# Reshaping a nanobody interface with a Streptomyces monooxygenase family protein

The starting design is a 122-residue nanobody that sits across helices and strands of its target, an antibiotic biosynthesis monooxygenase family protein from Streptomyces. Every structure and every effect on binding described here comes from computation rather than experiment.

Target sequence: MPMDSQPVNAPDSSVTFINIFEIAAEHVDAFVTQWEQRAALLSTKPGFLDSQLHRARSSQSRFQLVNVSHWESQEAWEAATADTEFQERTRAAREAPQTPITSSPGLYDVAAEFSA

Starting nanobody: EVQLQASGGGFVQPGGSLRLSCAASGSISSLLGVGWFRQAPGKEREFVSAISLLSGSRSYYADSVKGRFTISRDNSKNTVYLQMNSLRAEDTATYYCAPAVLSPTYSADDYWGQGTQVTVSS

Here is the predicted structure of the unmutated complex.
Amino acid sequence: MPMDSQPVNAPDSSVTFINIFEIAAEHVDAFVTQWEQRAALLSTKPGFLDSQLHRARSSQSRFQLVNVSHWESQEAWEAATADTEFQERTRAAREAPQTPITSSPGLYDVAAEFSA
Amino acid sequence: EVQLQASGGGFVQPGGSLRLSCAASGSISSLLGVGWFRQAPGKEREFVSAISLLSGSRSYYADSVKGRFTISRDNSKNTVYLQMNSLRAEDTATYYCAPAVLSPTYSADDYWGQGTQVTVSS
């Protein structure tokens, strides 16, 4: 058992952000590079904990990329994503998408947890 | 898929007020948030305001509009509003509403829609 762990699902505190991407496998490398630049900005914002971008092992997967990130609170995540500088950096992806991509973002709590 | 349609633009004198509406084609609660953006002629589109549609809902504003604009929602009407007070000439722009948490779409035209024109002039 962890000696100093926080409650896994503390009410009204930490949240998990998950974004699931449908993108052609041939475009994944370019997306990862672009994503790293945006993640660097988000990593400087209050309440950011960590973020991982997971890449599918199979090129046949419908979902080629999954981002999982953790924040101290919903408010911290909202404020960071509403930040003017962050919004300006994502504008190019909104204005002229050259690669078709669909994302499915969501905010989650831990509903159940098991460990070895 | 929820589509968003901005409306309510018009002509107003400096210091005046205007309320914009962002109506959703489906349940607006399926989105994490709705944002307002604007574009003046010859300028890039810029962020104005956003509202979280999650529990504990919060509103966010660009520095240039804080204290003058208020974003709100009415789930019964499936609509987000932008109340614009103390309008200035520099607020003149086409206003768009779109999902606030980023997601590239299939095309820019599908994501932004037509927008609604706000013109502030003496």
């Amino acid at each position: 058992m962890p000696m100093d762990s926080q409650p896994v699902n503390a009410p009204d505190s930490s949240v998990t952000f998950i974004n699931i991407f449908e993108i052609a496998a041939e475009h994944v490398d370019a997306f990862v590079t672009q994503w790293e630049q945006r993640a660097a900005l988000l990593s400087t914002k209050p309440g950011f904990l960590d973020s991982q971008l997971h890449r599918a092992r199979s090129s046949q997967s419908r979902f080629q990329l999954v981002n999982v990130s953790h924040w101290e609170s919903q408010e911290a995540w909202e404020a960071a994503t509403a930040d003017t500088e962050f919004q300006e950096r994502t504008r190019a992806a909104r204005e002229a998408p050259q690669t078709p991509i669909t994302s499915s973002p969501g905010l989650y709590d831990v509903a159940a947890e098991f460990s070895a | 898929e929820v589509q968003l349609q901005a409306s309510g633009g018009g002509f107003v004198q400096p210091g005046g007020s205007l309320r914009l509406s962002c109506a959703a084609s489906g349940s607006i609660s399926s989105l994490l948030g709705v944002g307002w953006f604007r574009q003046a002629p010859g300028k890039e589109r810029e962020f104005v305001s956003a509202i979280s549609l999650l529990s504990g809902s919060r509103s966010y504003y660009a520095d240039s509009v804080k204290g003058r604009f208020t974003i709100s929602r009415d789930n019964s009407k499936n609509t987000v509003y932008l109340q614009m007070n103390s309008l200035r000439a520099e607020d003149t722009a086409t206003y768009y509403c779109a999902p606030a948490v980023l997601s590239p779409t299939y095309s820019a035209d599908d994501y932004w829609g037509q927008g609604t024109q706000v013109t502030v002039s003496s």

Residues are numbered sequentially along each chain, not by an antibody scheme. The binder's CDR2 loop lies against a target helix bearing Gln74, Glu75 and Glu78. Its Leu32 in CDR1 and Val101 in CDR3 share a hydrophobic patch around target Trp77 and Pro105, and CDR3 continues toward target Ser103 and Ile101. The framework adds salt bridges to target Arg91 and Glu95.

## CDR3 beside the target strand

The first variant, T105M, replaces a CDR3 threonine that only grazes target Ile101. The substitution is predicted to be tolerated, with no real gain, and the starting design stays. Methionine brushes target Phe31, Arg38 and Ser103, apparently finding nowhere to bury its longer side chain.

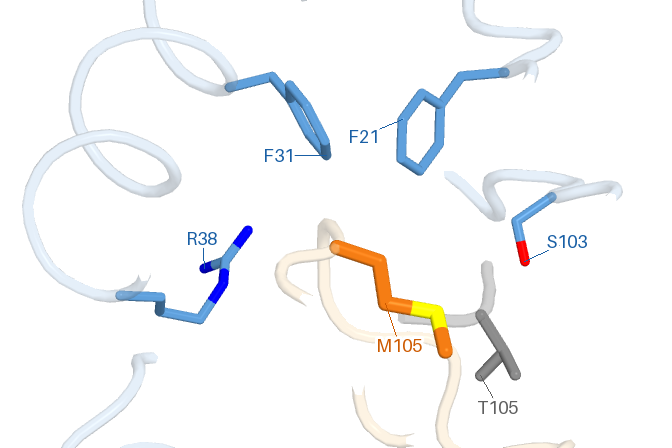
T105M near target Phe21, Phe31, Arg38 and Ser103, with the old binder laid onto the new pose, the old side chain gray, the new one orange and target residues blue. Throughout, dashed lines are the polar contacts of just the one model drawn; only those that persist from model to model count as bonds in the text.

P104G removes a CDR3 proline that rests against target Ile101. Computed binding goes up sharply, and this becomes the best design so far. The binder's Gly104 forms a backbone-to-backbone hydrogen bond with target Ser103, while its Leu102 and Ala100 gain backbone hydrogen bonds to target Ser103 and Gln87, respectively. Proline lacks an amide hydrogen and restricts the chain, so glycine probably frees the loop to pair with the strand.

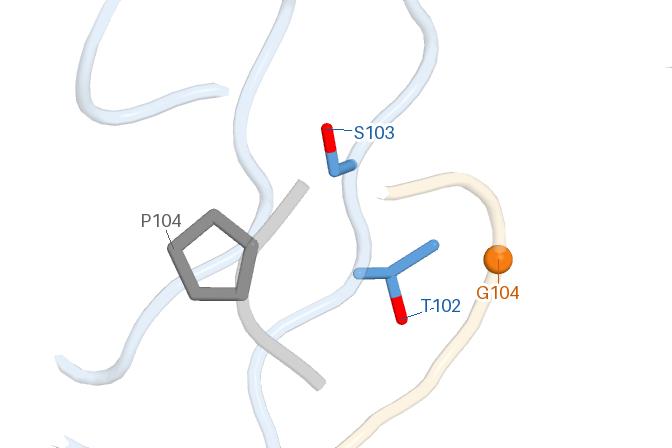
P104G beside target Thr102 and Ser103, with the old binder laid onto the new pose.

With Gly104 carried forward, S103G strips the side chain from the binder's Ser103, which lies against target Pro105. Predicted affinity is far lower. The binder shifts, the new glycine makes only glancing contacts, and the bond to target Gln87 disappears. Consecutive glycines may leave the loop too loose.

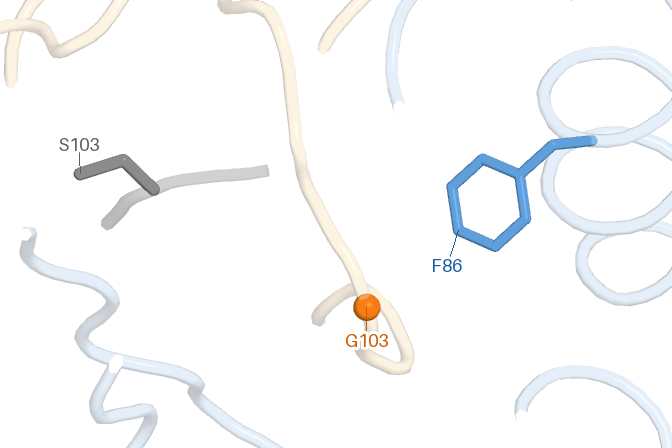
S103G near target Phe86, with the old binder superposed on the new pose.

## CDR2 and CDR3 across helix and strand

S52K, R58Q and G104Y together replace a serine hydrogen-bonded to target Glu78, an arginine salt-bridged to target Glu75 and Glu78, and the strand-pairing glycine. The variant ranks far worse and cannot be placed reliably on the target. Crowding by lysine or tyrosine is plausible, but no single substitution can be blamed.

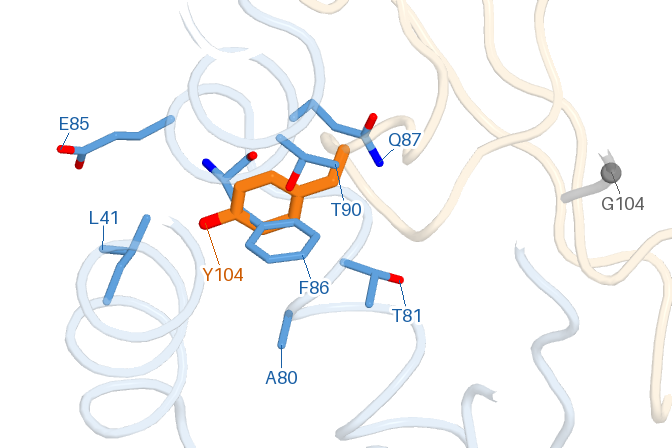
G104Y laid onto the earlier design's pose, near target Thr81, Phe86, Gln87 and Thr90.

The pair A100V and Y111L alters the alanine whose backbone bonds to target Gln87 and a tyrosine resting on target Arg91. It is predicted to weaken binding greatly. In a shifted pose, valine meets target Thr81, leucine hardly reaches the target, and the binder's Phe47 leaves target Gln87. Either substitution could have disturbed how CDR3 sits.

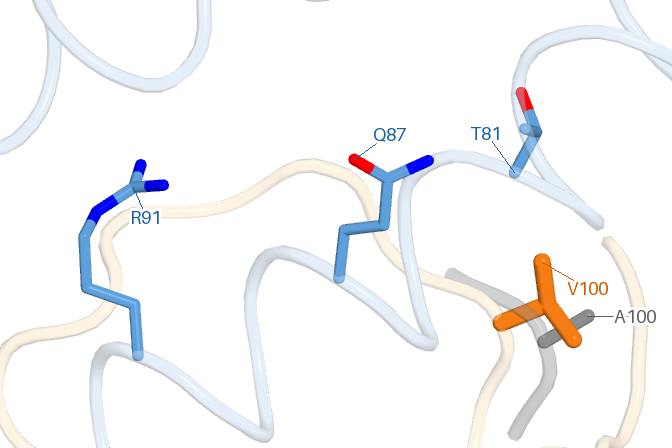
A100V with target Thr81, Gln87 and Arg91.

S103A takes just the hydroxyl from the binder serine that touches target Pro105. Computed binding goes down. Alanine keeps that contact, but the binder's Thr105 loses its hydrogen bond to target Thr102, and its Arg58 loses the salt bridge to target Glu78. Since glycine fares worse still, both the hydroxyl and the presence of a side chain may help shape the loop.

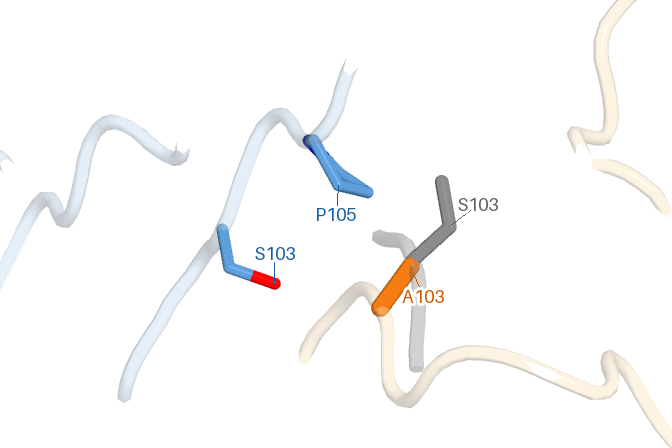
S103A beside target Ser103 and Pro105.

S52H and T105L exchange two small hydroxyl-bearing residues, hydrogen-bonded to target Glu78 and Thr102 respectively, for larger ones. The combination is predicted to be severely damaging, and no dependable pose emerges. Binder position 105 accepted methionine earlier, which casts suspicion on the histidine, although that was before the loop changed.

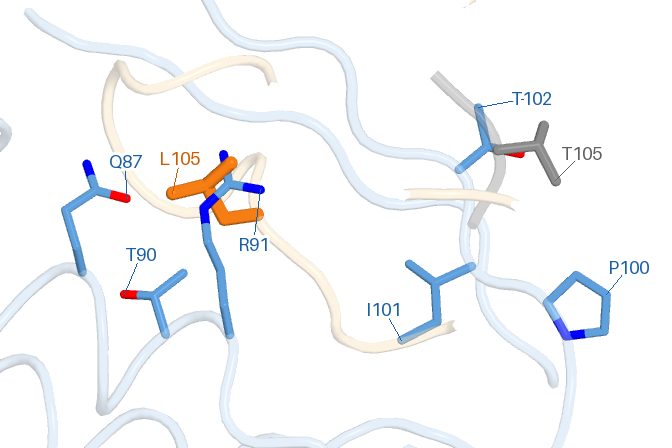
T105L laid onto the earlier design's pose, near target Arg91, Pro100, Ile101 and Thr102.

In CDR2, L54Y puts an aromatic ring in place of a leucine nestled against target Gln74 and Leu107. Predicted affinity is much lower. The binder's placement becomes uncertain, so contacts offer no explanation, though the site may be too tight for tyrosine.

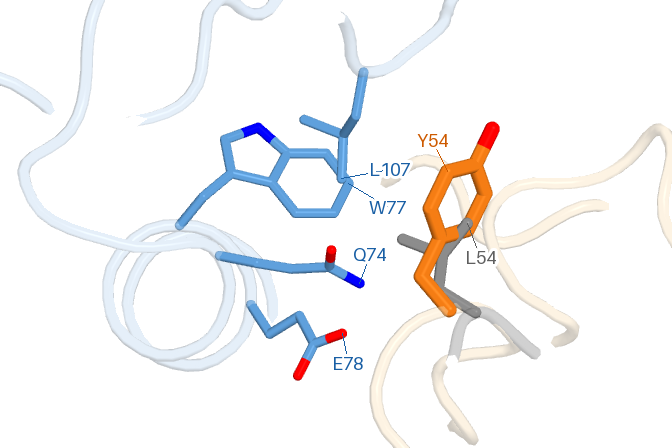
L54Y among target Gln74, Trp77, Glu78 and Leu107.

## Along the CDR3 backbone

G104H adds a side chain to the glycine paired with target Ser103. This variant ranks worse. Histidine finds no lasting partner, and the backbone bonds to target Ser103 and Gln87 are lost. Proline also fares worse than glycine here, suggesting that the pairing needs glycine's small size or unusual backbone freedom.

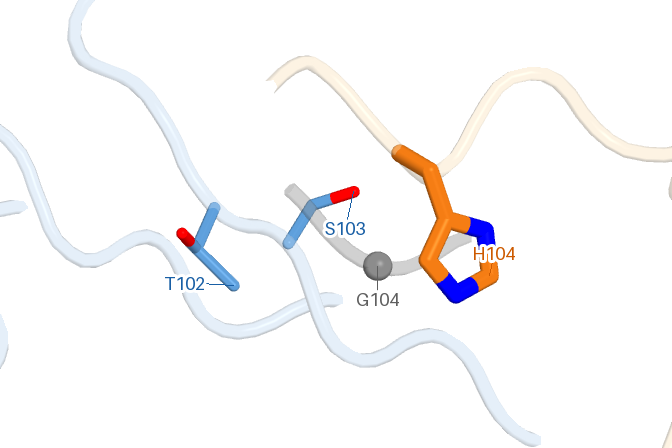
G104H next to target Thr102 and Ser103.

The next variant combines T105S, Y106R and Y111W. The binder's Thr105 bonds to target Thr102, its Tyr106 both lies against target Ile101 and pairs with that residue's backbone, and its Tyr111 leans on target Arg91. The set is predicted to weaken binding. Serine preserves the hydrogen bond and tryptophan settles on target Arg94, but arginine only skims target Ile101. That loosened contact is a likely cause, though it is not tested alone.

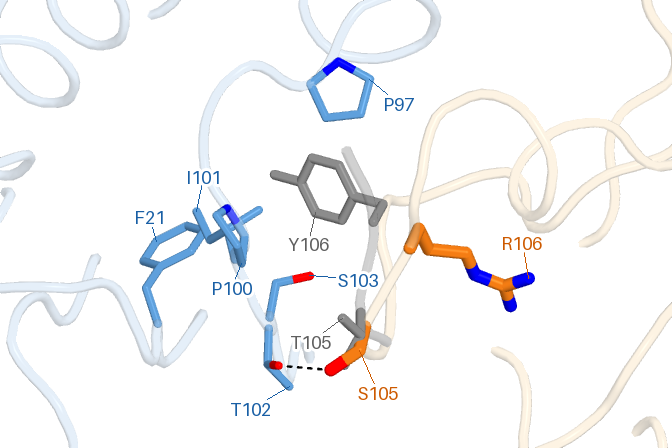
Y106R and T105S with target Pro100, Ile101, Thr102 and Ser103.

P99S and Y111R change two residues that engage target Arg91, the proline through a backbone hydrogen bond and the tyrosine through packing. Computed binding goes down steeply. Neither replacement holds a contact, the pose moves, and backbone bonds to target Gln87 and Ser103 break. The loop may miss proline's rigidity, and arginine may be unwelcome near the positive target Arg91 and Arg94.

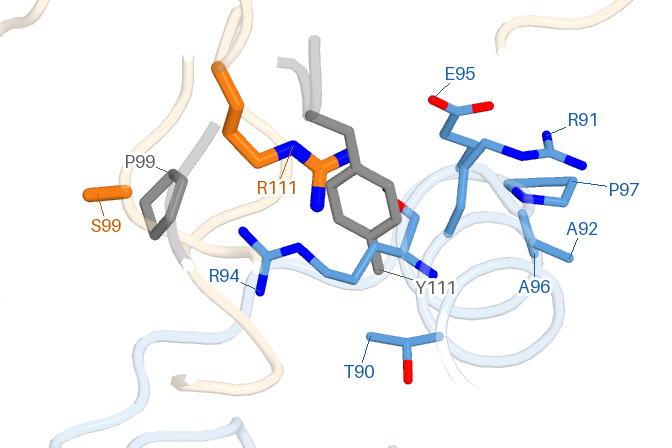
Y111R and P99S by target Arg91, Arg94 and Glu95.

R58Y, A100P and Y106P replace the arginine bridging target Glu75 and Glu78 and the residues with backbone bonds to target Gln87 and Ile101. The result ranks far worse, with no trustworthy pose. Proline cannot donate a backbone hydrogen bond, so it may suit these CDR3 sites poorly, but the three effects cannot be separated.

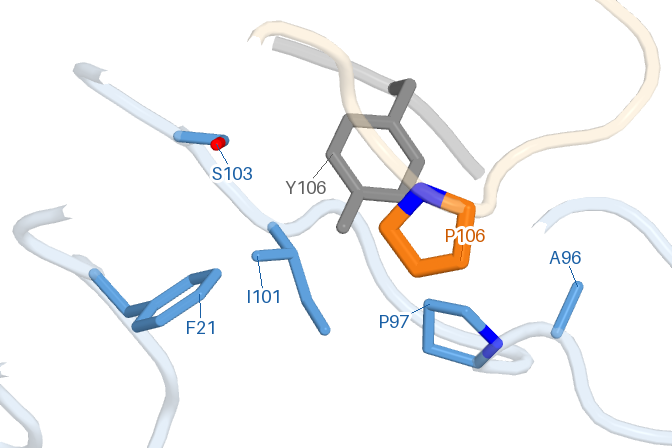
Y106P laid onto the earlier design's pose, near target Phe21, Pro97, Ile101 and Ser103.

## The hydrophobic patch and its rim

V101P and L102F act on neighbours: the valine touches target Phe17, Trp77 and Pro105, while the leucine meets target Thr90 and makes a backbone bond to target Ser103. Predicted affinity is lower. The binder repositions, with proline on target Gln87 and phenylalanine on target Trp77, Glu78 and Thr81. This new packing seems not to repay the loss of hydrogen bonds along the strand.

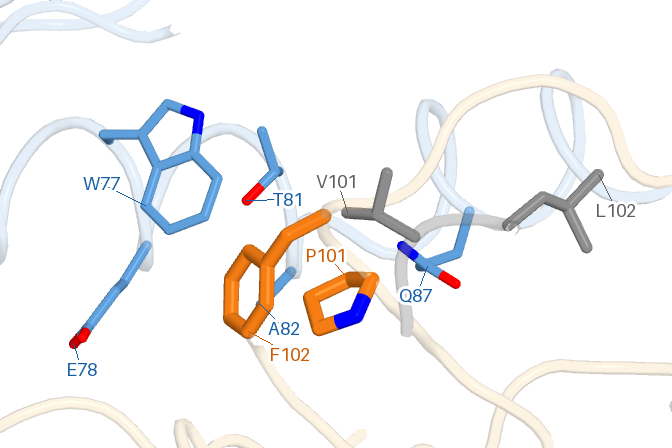
L102F and V101P near target Trp77, Glu78, Thr81 and Gln87, with the old binder laid onto the new pose.

S55T, L102V and G104S each alter a residue making a backbone hydrogen bond, the first to target Gln74 and the others to target Ser103. Together they are predicted to be highly damaging. Threonine keeps its bond, whereas valine and serine retain only faint contacts. The trouble therefore probably lies in CDR3, where even modest changes can upset strand pairing.

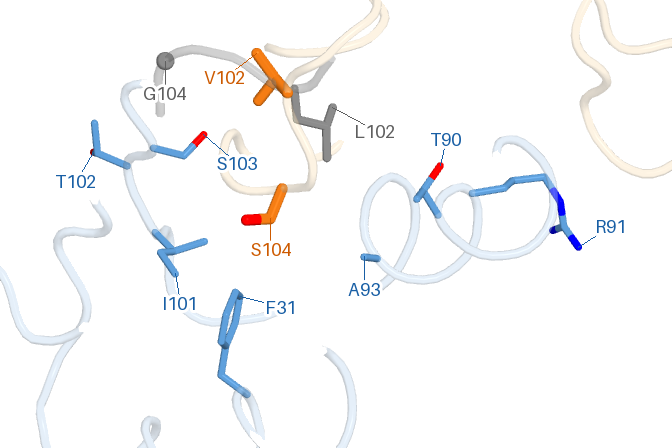
L102V and G104S with target Thr90, Ile101, Thr102 and Ser103.

V101I and L102P revisit the valine on the hydrophobic patch and the leucine against target Thr90. The pair is predicted to strengthen binding and joins Gly104 in the best design so far. Isoleucine contacts target Trp77, Thr81 and Pro105, while proline keeps the bond to target Ser103 and lies against target Thr90 and Arg94. Proline can still accept a hydrogen bond through its carbonyl and may steady the loop, and isoleucine may fill the patch better. Either could account for the gain.

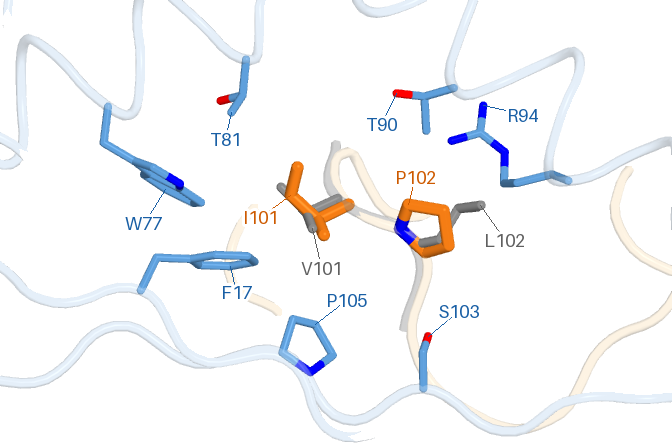
V101I and L102P among target Trp77, Thr81, Thr90, Arg94, Ser103 and Pro105.

## The acidic helix and the target loop

On this background, S55L, S103N and Y106R replace the serine bonded to target Gln74, the serine on target Pro105 and the tyrosine paired with target Ile101. Computed binding drops a long way, and no reliable pose is available to explain it. Y106R appears in an earlier unfavourable variant too, but never by itself.

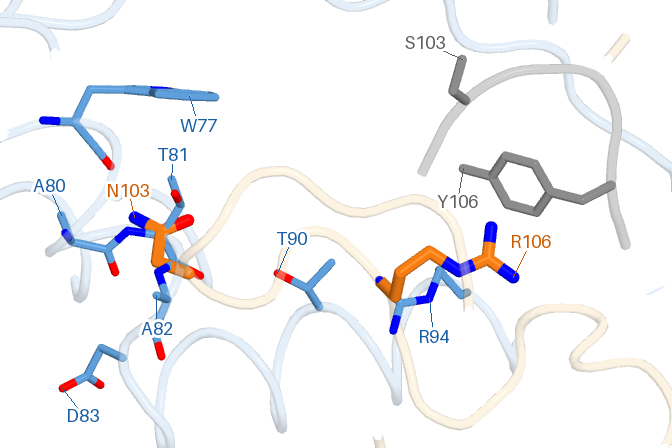
S103N and Y106R laid onto the earlier design's pose, near target Trp77, Thr81, Thr90 and Arg94.

S55G, R58N and S107T change the serine bonded to target Gln74, the arginine bridging target Glu75 and Glu78, and a serine against target Pro100. Predicted affinity is about the same, so the substitutions are not kept. Glycine just brushes target Gln74, asparagine hydrogen-bonds to target Glu78, and threonine covers target Thr99 and Pro100. The salt bridges appear replaceable, though gains and losses may be cancelling.

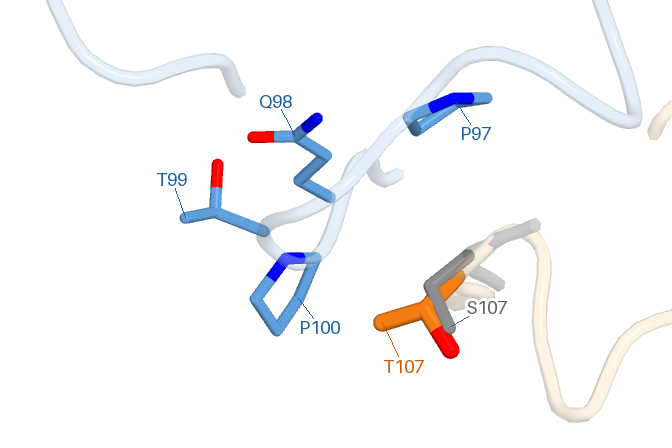
S107T beside target Pro97, Gln98, Thr99 and Pro100.

T105K swaps the threonine hydrogen-bonded to target Thr102 for a long, positive side chain. It is predicted to be tolerated, leaving the best design so far unchanged. Lysine trades the bond for packing against target Pro100. As with methionine, this position seems to have room for alternatives without rewarding them.

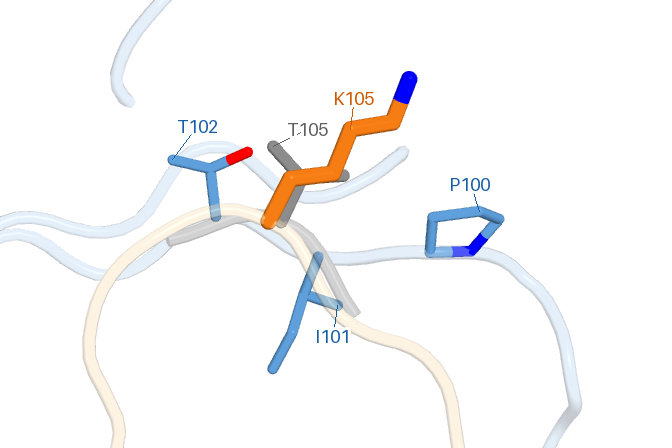
T105K with target Pro100, Ile101 and Thr102.

G33M, S57G and R58G alter a CDR1 glycine and a CDR2 serine, neither in steady contact with the target, along with the arginine bridging target Glu75 and Glu78. Computed binding goes up, and all three are kept. Methionine lies against target Trp77, Glu78 and Thr81. The binder's Gly57 makes only light contact, while its Gly58 forms a backbone hydrogen bond to target Glu78. Added packing and a more pliable CDR2 plausibly outweigh the lost salt bridges, though their separate contributions are unknown.

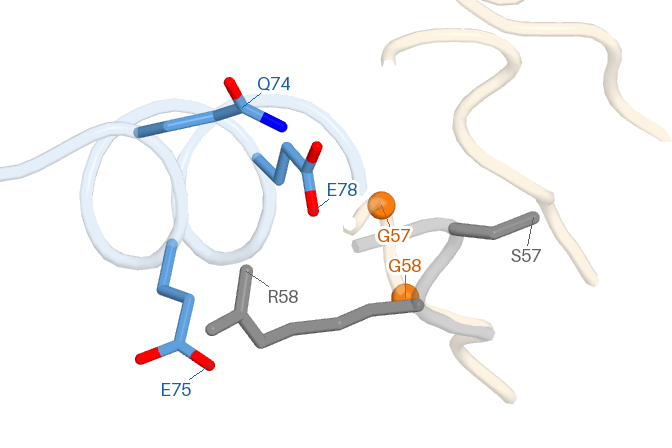
R58G and S57G facing target Gln74, Glu75 and Glu78.

## What this target wants from a binder

The best design overall carries G33M, S57G, R58G, V101I, L102P and P104G. It ranks far better than the start, and its interface is predicted with confidence.

Final nanobody: EVQLQASGGGFVQPGGSLRLSCAASGSISSLLMVGWFRQAPGKEREFVSAISLLSGGGSYYADSVKGRFTISRDNSKNTVYLQMNSLRAEDTATYYCAPAIPSGTYSADDYWGQGTQVTVSS

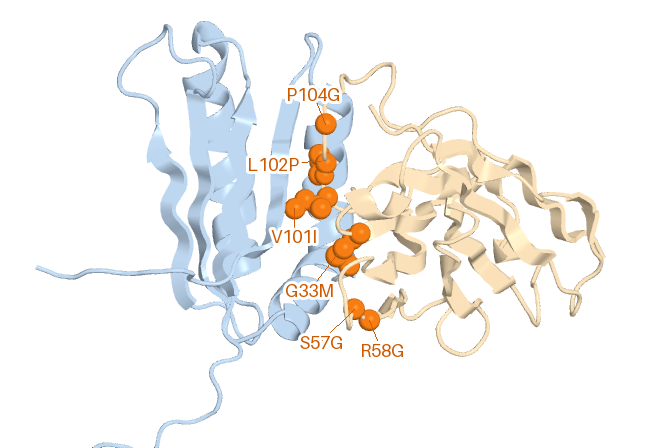
The whole final complex, with the target pale blue, the binder pale orange and side chains that differ from the start as orange spheres.

The predictions favor a CDR3 whose backbone pairs with target Ile101 and Ser103. Glycine at binder position 104 is the one gain traced to a single substitution. Around it, the favored loop keeps Ser103 against target Pro105 and Tyr106 against target Ile101, with small Ala100 and rigid Pro102 supplying further backbone bonds. Binder position 105 is more permissive, accepting methionine or lysine.

The patch around target Trp77 and Pro105 is best served in these models by nonaromatic hydrophobic side chains: the binder's Leu32, Met33 and Ile101, with its Leu54 nearby. Target Glu78 takes hydrogen bonds from the binder's Ser52, Tyr60 and Gly58 backbone and appears not to need a positive partner. The framework's Glu44 and Arg45, never varied, provide salt bridges to target Arg91 and Glu95.

Single substitutions in the binder argue against tyrosine at 54, trimming Ser103, and proline or histidine at 104. Combined substitutions suggest, less firmly, avoiding bulk at 52 and 100 and leaving Pro99, Tyr106 and Tyr111 in place. Above all, the predictions favor added packing that leaves the backbone bonds to the target strand intact.